Side-chain changes in a minibinder against a bacterial CENP-V/GFA domain protein

The target was a bacterial CENP-V/GFA domain-containing protein, possibly just one domain of it. The site combined a helical face, rich in hydrophobic side chains, with neighbouring loops and strands. The binder was an 81-residue helical minibinder.

Target sequence: MSRTLSSPQHAACECGACRFEVGAAPAARFICHCKICQVFTGRPFSDVTIVRAKSVSTKSDENIAFKKYRLPPNIRRGLCKRCGKPAIELGGFGPLRIAFIPTPNFAQTELLPSVALHMFYDRRCADATDTLPKYSGYLPSQLAFSRLLMEIL

Starting binder: MKPKTKTERKLYRLYLYLKEELAKYDKDDSTRRNDESLFEYLLDMFDWAEAQGPGAEGKMIAALSIIFGVSAEKIEKVLNQ

Co-folded model of the target and the binder:
């Protein structure tokens, strides 16, 4: 059951041109080391927090450029038109659509879930120092991510 | 691998459908993904979903829709033919 927040959490791209309000408690958080995530973020990995897309509102749609990347997964990855940095990613179809917001984009990261797992860890730029579950290779990574999604859907 | 049970045959049909959808994308990704690994992935996912109880198949279909970029309706039809 998704919890409605009494006041929304706020997220924004680095320069502030893309702004989002998240009205429900974020569902999960994970780290992806795959090459697509490295290209999209310009970083060694992506740290993203998952929310139901219906809980996200924004008045800055025009500031987001969605860029086509390899499919699958069916995720549209949005960069800020002003600063070129990650703003939001959108996946899925219909009412069960999921949004992925870069965790650093939240104003109060201390209110977010802890990282649940690492996927595509075999593609990592550097060893992580945590003891979280780490999945390498396509099958283990996709299965772990699928289980995470099924827990929040 | 050859499917033997009714459930395995259903998931094998889904595997063939998803394999075809994936072939439309990057060949580098397809050479990384063992075709047998995709079928095993679906078997494992279904087993996990079944253990979660009622409503889990719907969640599995939704997750697959997100991951493979196909409609949940199409996945459901392939599973239930």

All the structures and binding outcomes here came from computational prediction, and none was measured. Each mutant was made from the best design so far, which I call the incumbent, and compared with it. Changes always refer to binder residues.

The first mutant combined D26->I, R32->Y and A63->R. In the binder's loop, D26 formed a salt bridge with target R70 and R32 had no steady contact, while A63 in helix 3 grazed target S146, L149, M150 and L153. Following these changes, the binder was predicted to bind far less tightly. It could not be placed reliably on the target. Losing a salt bridge and pushing arginine into a mostly hydrophobic patch were both plausible causes.

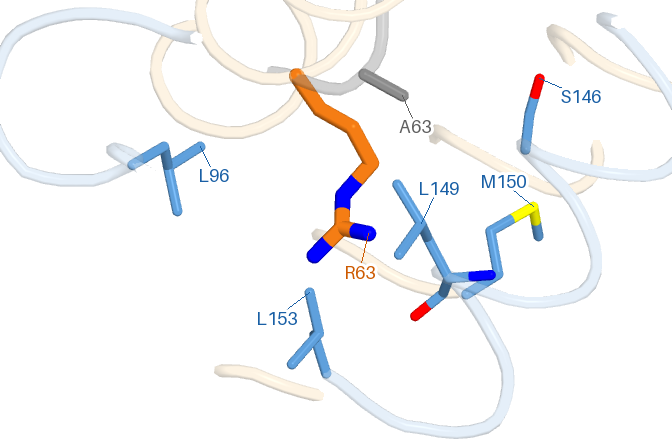
A63->R near target L96, S146, L149, M150 and L153, with the old side chain gray, the new one orange and target residues blue. These views use one predicted model apiece and draw its polar contacts as dashes; the text follows the consensus of the predictions, so the two can differ.

Next came S65->E, at a helix 3 serine that only brushed target F93. With this change, the modelled complex was about as stable as before, so the incumbent stayed. The glutamate lay against F93, and binder I66 picked up target G91. A charged side chain probably had little to gain beside a phenyl ring.

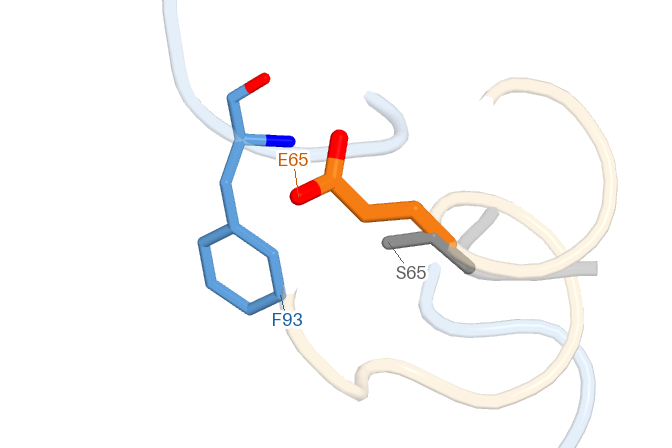
S65->E beside target F93.

W48->Y changed a helix 2 tryptophan that rested on target R147, M150 and E151. Applied to the incumbent, it was predicted to favor binding, and it was carried forward. The tyrosine kept R147 and M150 but no longer packed against E151. The contacts alone did not explain the gain, though a smaller ring with a hydroxyl may have suited this boundary between methionine and charged residues.

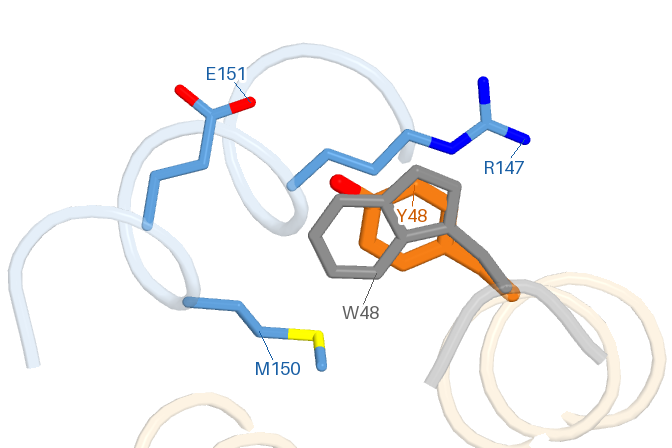
W48->Y with target R147, M150 and E151.

L22->W, Y41->M and I66->L involved three helices. L22 touched target L71 and P72. Y41 lay across target L139, Q142, L143 and S146, hydrogen bonding to the serine, and I66 sat against target G92, I98, L149 and L153. The complex was expected to form far less readily, and no convincing arrangement emerged. Methionine could not replace the tyrosine's ring and hydroxyl, although the other shape changes may also have hurt.

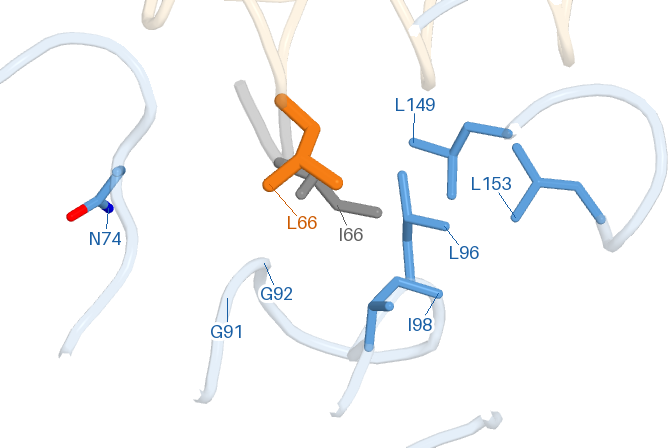
I66->L among target N74, G91, G92, L96, I98, L149 and L153.

Another mutant carried D28->P, N34->S and A62->L. Loop residue D28 skimmed target R70, N34 had no regular partner, and A62 in helix 3 just reached target L96 and L153. These changes left predicted affinity about as it was and were not kept. The leucine settled against L96, while neither new loop residue held a contact. Any hydrophobic gain was presumably small or offset in the loop.

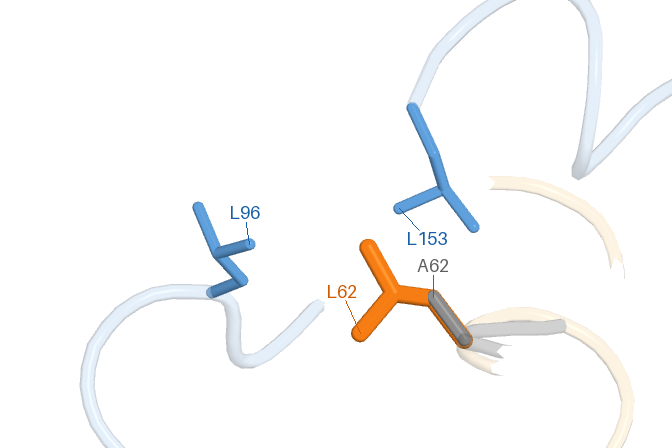
A62->L with target L96 and L153.

Y25->A, D26->S and A63->V followed. In the loop, Y25 leaned on target L71 and D26 only grazed target R70 and L71 in this incumbent, while A63 touched target L149. The modelled interaction benefited, and this mutant became the incumbent. V63 reached target S146, L149 and M150, although A25 lost contact, S26 barely met L71, and binder I66 and I67 gave up some packing on the target helix. Valine may have filled the space better than alanine, but its effect was not isolated.

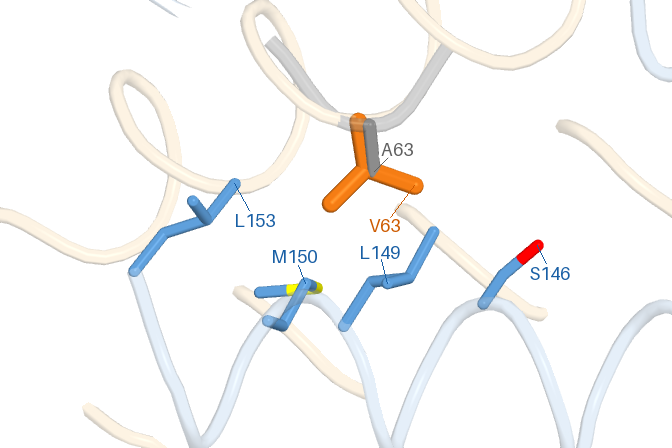
A63->V against target S146, L149, M150 and L153.

I66->E, I67->M and F68->E changed consecutive helix 3 residues. I66 contacted target G92 and I98, and F68 contacted target P72. I67 touched target P73 and F145 and shared a backbone hydrogen bond with target N74. The resulting binder was predicted to bind far less tightly, with no dependable placement. Burying two carboxylates against largely nonpolar surface was the likely problem, since they would shed water without finding a compensating charge.

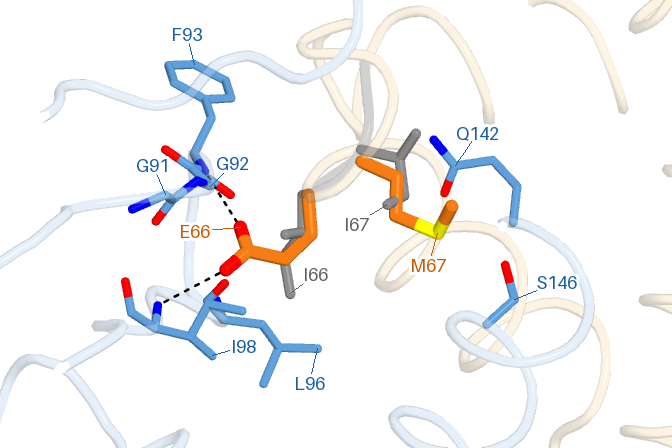
I66->E and I67->M with target G91, G92, F93, L96, I98, Q142 and S146.

R32->P was tried alone, at a loop arginine with no lasting target contact. The computed complex was less stable. The proline did meet target Y138, so the contacts did not account for the loss. Proline restricts the backbone, which may have been awkward for the loop in this sequence.

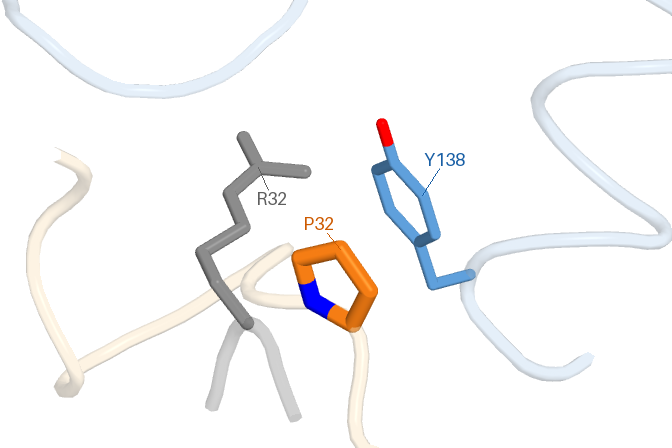
R32->P near target Y138, with the old binder laid onto the new pose.

The next changes were L22->K, Y48->N and F68->D. L22 and F68 both touched target P72, while Y48 lay on target R147 and M150 and here hydrogen bonded to target E151. Together they strongly disfavored binding in the prediction, which gave no trustworthy pose. Polar replacements probably removed useful packing and may have loosened the binder's own fold.

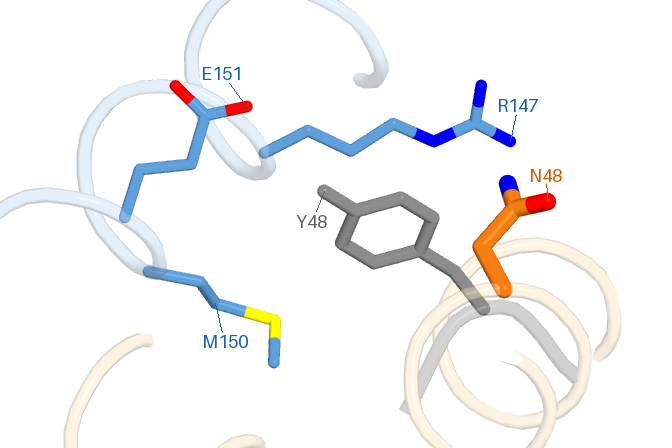
Y48->N with target R147, M150 and E151, the variant laid onto the earlier design's pose.

S37->E lengthened a helix 2 residue that lightly touched target Y138 and L139. The complex was predicted to form about as readily, and the incumbent stayed. The glutamate rested against Y138, apparently adding too little to matter on its own.

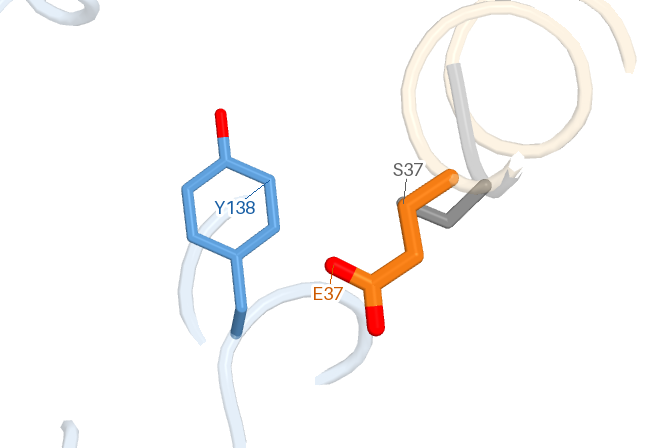
S37->E beside target Y138.

R32->P was then combined with Y41->L and Y48->F. R32 had no steady partner. Y41 covered target L139, Q142, L143 and S146, and Y48 covered target R147 and M150, with hydrogen bonds to target S146 and E151 respectively. The predicted interaction suffered, and the binder shifted. P32 met target Y138 and F48 packed against R147, M150 and E151, but L41 held only L139 and L143. Losing both tyrosine hydrogen bonds, plus the backbone bond from binder I67 to target N74, may have contributed, though the proline had already been unfavorable alone.

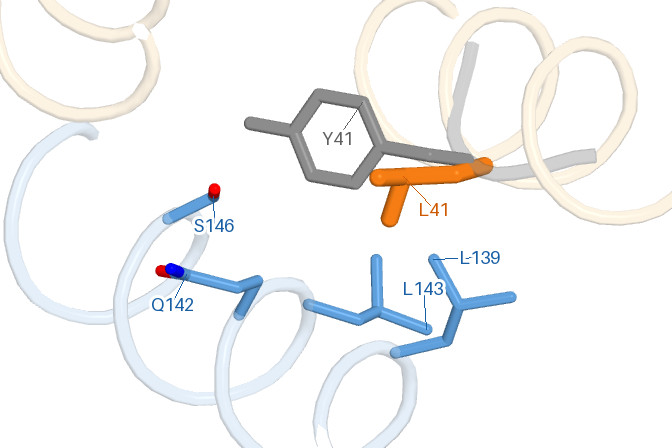
Y41->L with target L139, Q142, L143 and S146.

N34->L replaced a loop asparagine that now lay against target Y138. This binder was expected to bind about as tightly as the incumbent and was not kept. Leucine touched the same tyrosine, suggesting that extra hydrophobicity offered little here.

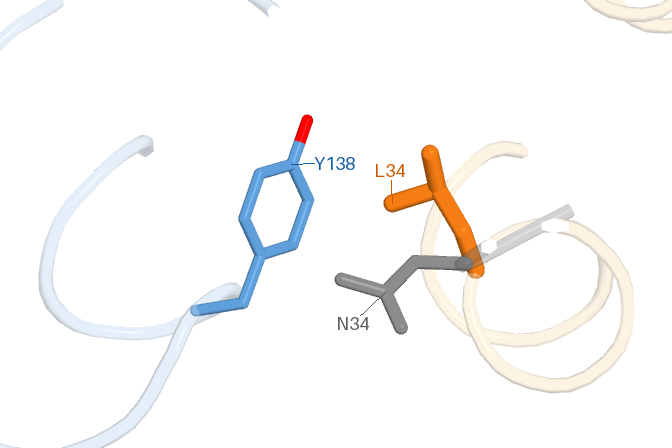
N34->L beside target Y138.

M45->Y, Y48->Q and M60->L changed three residues that all touched target M150. M45 also met target L143 and S146, and Y48 met target R147 and E151. With these changes, the modelled complex was far less stable. The binder moved, Y45 kept only M150, and Q48 and L60 had no steady contact. Binder Y41 also slid off target L139 and Q142. I read this as a disrupted cluster around M150, without being able to blame one change.

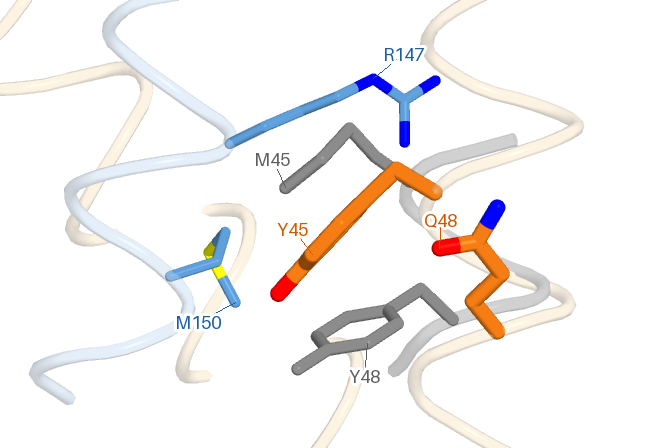
M45->Y and Y48->Q near target R147 and M150, with the old binder laid onto the new pose.

R32->P, S37->E and D44->G came together. R32 lacked a stable contact, S37 brushed target Y138 and L139, and D44 in helix 2 lay against target L143. Applied to the incumbent, the set was predicted to favor binding strongly, and all three were carried forward. P32 and E37 both packed against Y138, while G44 only grazed target L143 and R147. Binder S26 gained hydrogen bonds to the backbone of target L71 and binder D28 reached target I36, though some packing elsewhere was lost, including binder L22 on target P72.

Neither the proline nor the glutamate had helped alone. Removing a carboxylate from beside L143 may have let the loop settle where they became useful, but D44->G was never tested by itself.

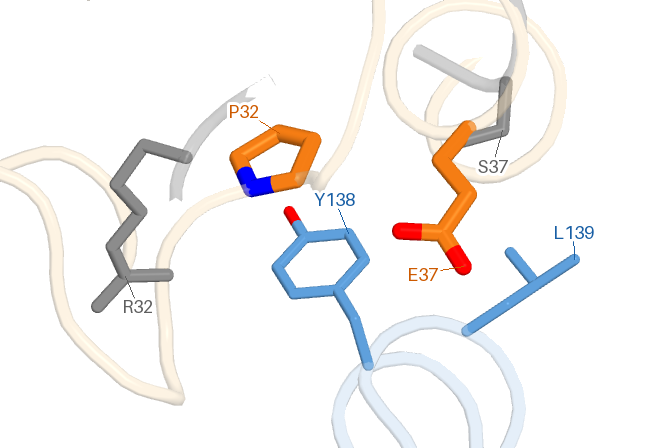
R32->P and S37->E near target Y138 and L139, with the old binder laid onto the new pose.

P32->R, M45->F and I67->A were next. P32 touched target Y138, and M45 touched target L143, S146 and M150. I67 met target Q142 and F145, with its backbone hydrogen bonded to target N74. The complex was expected to form far less readily. In a shifted pose, R32 had no steady contact, F45 lost L143 and A67 barely reached Q142. The binder's loop also lost its bonds to target L71 and R70. A rigid ring at 45 and a gap at 67 could both have helped unseat it.

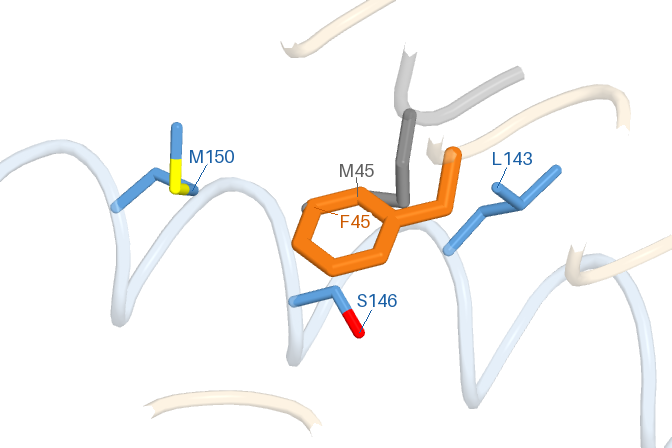
M45->F with target L143, S146 and M150.

Another mutant carried Y41->N, V63->I and S65->I. Y41 now spanned target Y138, Q142, L143 and S146, V63 sat on target S146, L149 and M150, and S65 skimmed target G92 and F93. Predicted affinity weakened greatly. I63 added target L153 and I65 packed against F93, but N41 kept only L143 and made no hydrogen bond to S146. The added helix 3 contacts seemingly could not make up for the tyrosine, or brought crowding of their own.

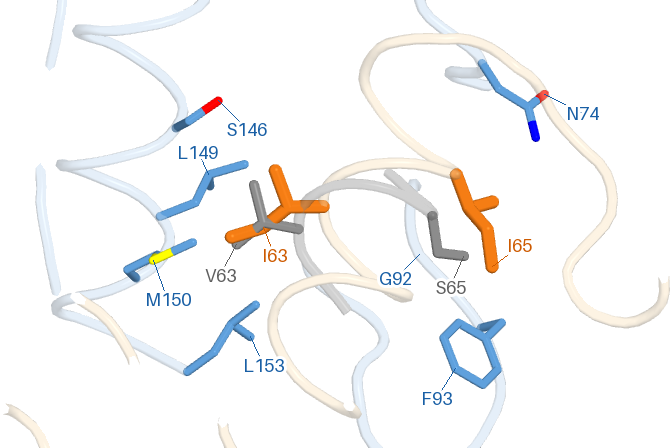
V63->I and S65->I with target N74, G92, F93, S146, L149, M150 and L153.

E37->L, Y41->I and Y48->Q ran along helix 2. E37 touched target Y138, Y41 held its patch around target S146, and Y48 lay on target R147 and M150. The modelled interaction suffered badly. The binder repositioned, leaving L37 without a partner, I41 on target L143 alone and Q48 just reaching target E151. The loop also let go of target L71 and I36. Removing both rings probably cost this helix much of its seating.

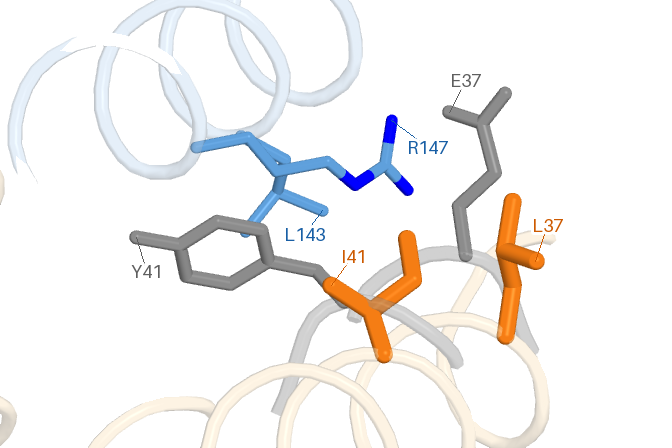
Y41->I and E37->L with target L143 and R147, the old binder laid onto the new pose.

P32->R by itself replaced the proline resting on target Y138. Following this change, the binder was predicted to bind less tightly. R32 made a backbone hydrogen bond with target L71 and binder L22 regained target L71 and P72, but binder S26 lost its bonds to L71 and binder D28 left target I36. Proline was thus preferred alongside E37 and G44 despite being unfavorable without them, which suggested that its value depended on how the loop was seated.

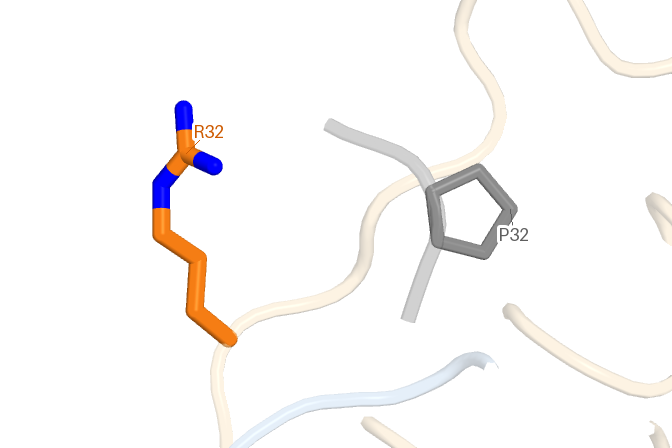
P32->R, with the old binder laid onto the new pose and no target residue close enough to draw.

A25->Y, Y41->I and M45->F were also combined. A25 grazed target R70, L71 and P72. Y41 and M45 shared target L143 and S146, with Y41 also on target Y138 and Q142 and M45 on target M150. The set was predicted to disfavor binding strongly. Y25 packed against R70 and P72, but I41 lost Y138 and S146 while gaining target L139, and F45 kept only S146. The helix 2 losses probably outweighed anything gained in the loop.

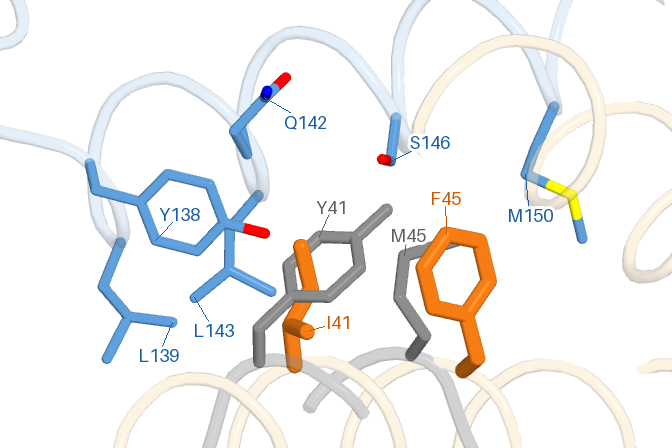
Y41->I and M45->F with target Y138, L139, Q142, L143, S146 and M150.

The best design overall carried Y25->A, D26->S, R32->P, S37->E, D44->G, W48->Y and A63->V. It was predicted to bind far better than the start, with a confidently modelled interface.

Final binder: MKPKTKTERKLYRLYLYLKEELAKASKDDSTPRNDEELFEYLLGMFDYAEAQGPGAEGKMIAVLSIIFGVSAEKIEKVLNQ

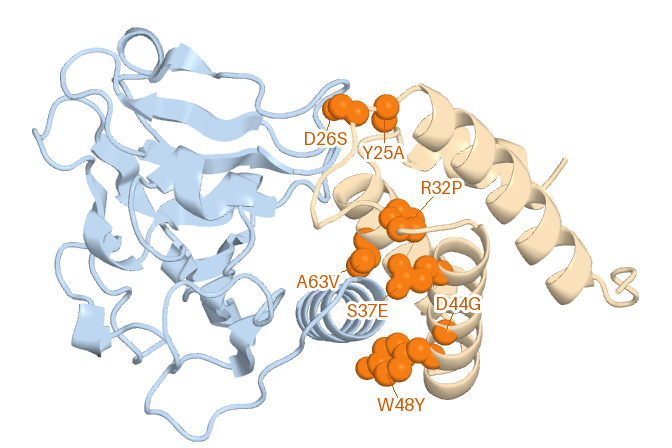
The whole final complex, with the target pale blue, the binder pale orange and side chains that differ from the start as orange spheres.

Against the target's helical face, the predictions favored tyrosine at binder position 41, packing broadly and hydrogen bonding to target S146, along with flexible methionine at 45 and tyrosine over tryptophan at 48. Binder M60 and a compact V63 completed the cluster around target M150, while hydrophobic I66 and I67 covered target G91, I98, Q142 and F145.

In the binder's loop, they favored S26 bonded to the backbone of target L71, with acidic D28 and D29 pairing with target R70 and R123. Binder P32 on target Y138 helped only in the design that also had E37 and G44.

The things to avoid, going by the predictions, were replacing binder Y41, putting a ring at 45, putting an amide at 48, and introducing charge at 63, 66 or 68. Those warnings all came from combined changes, so individual blame remained uncertain. Simply adding a contact at 37 or 65, or hydrophobicity at 34, left predicted binding about the same.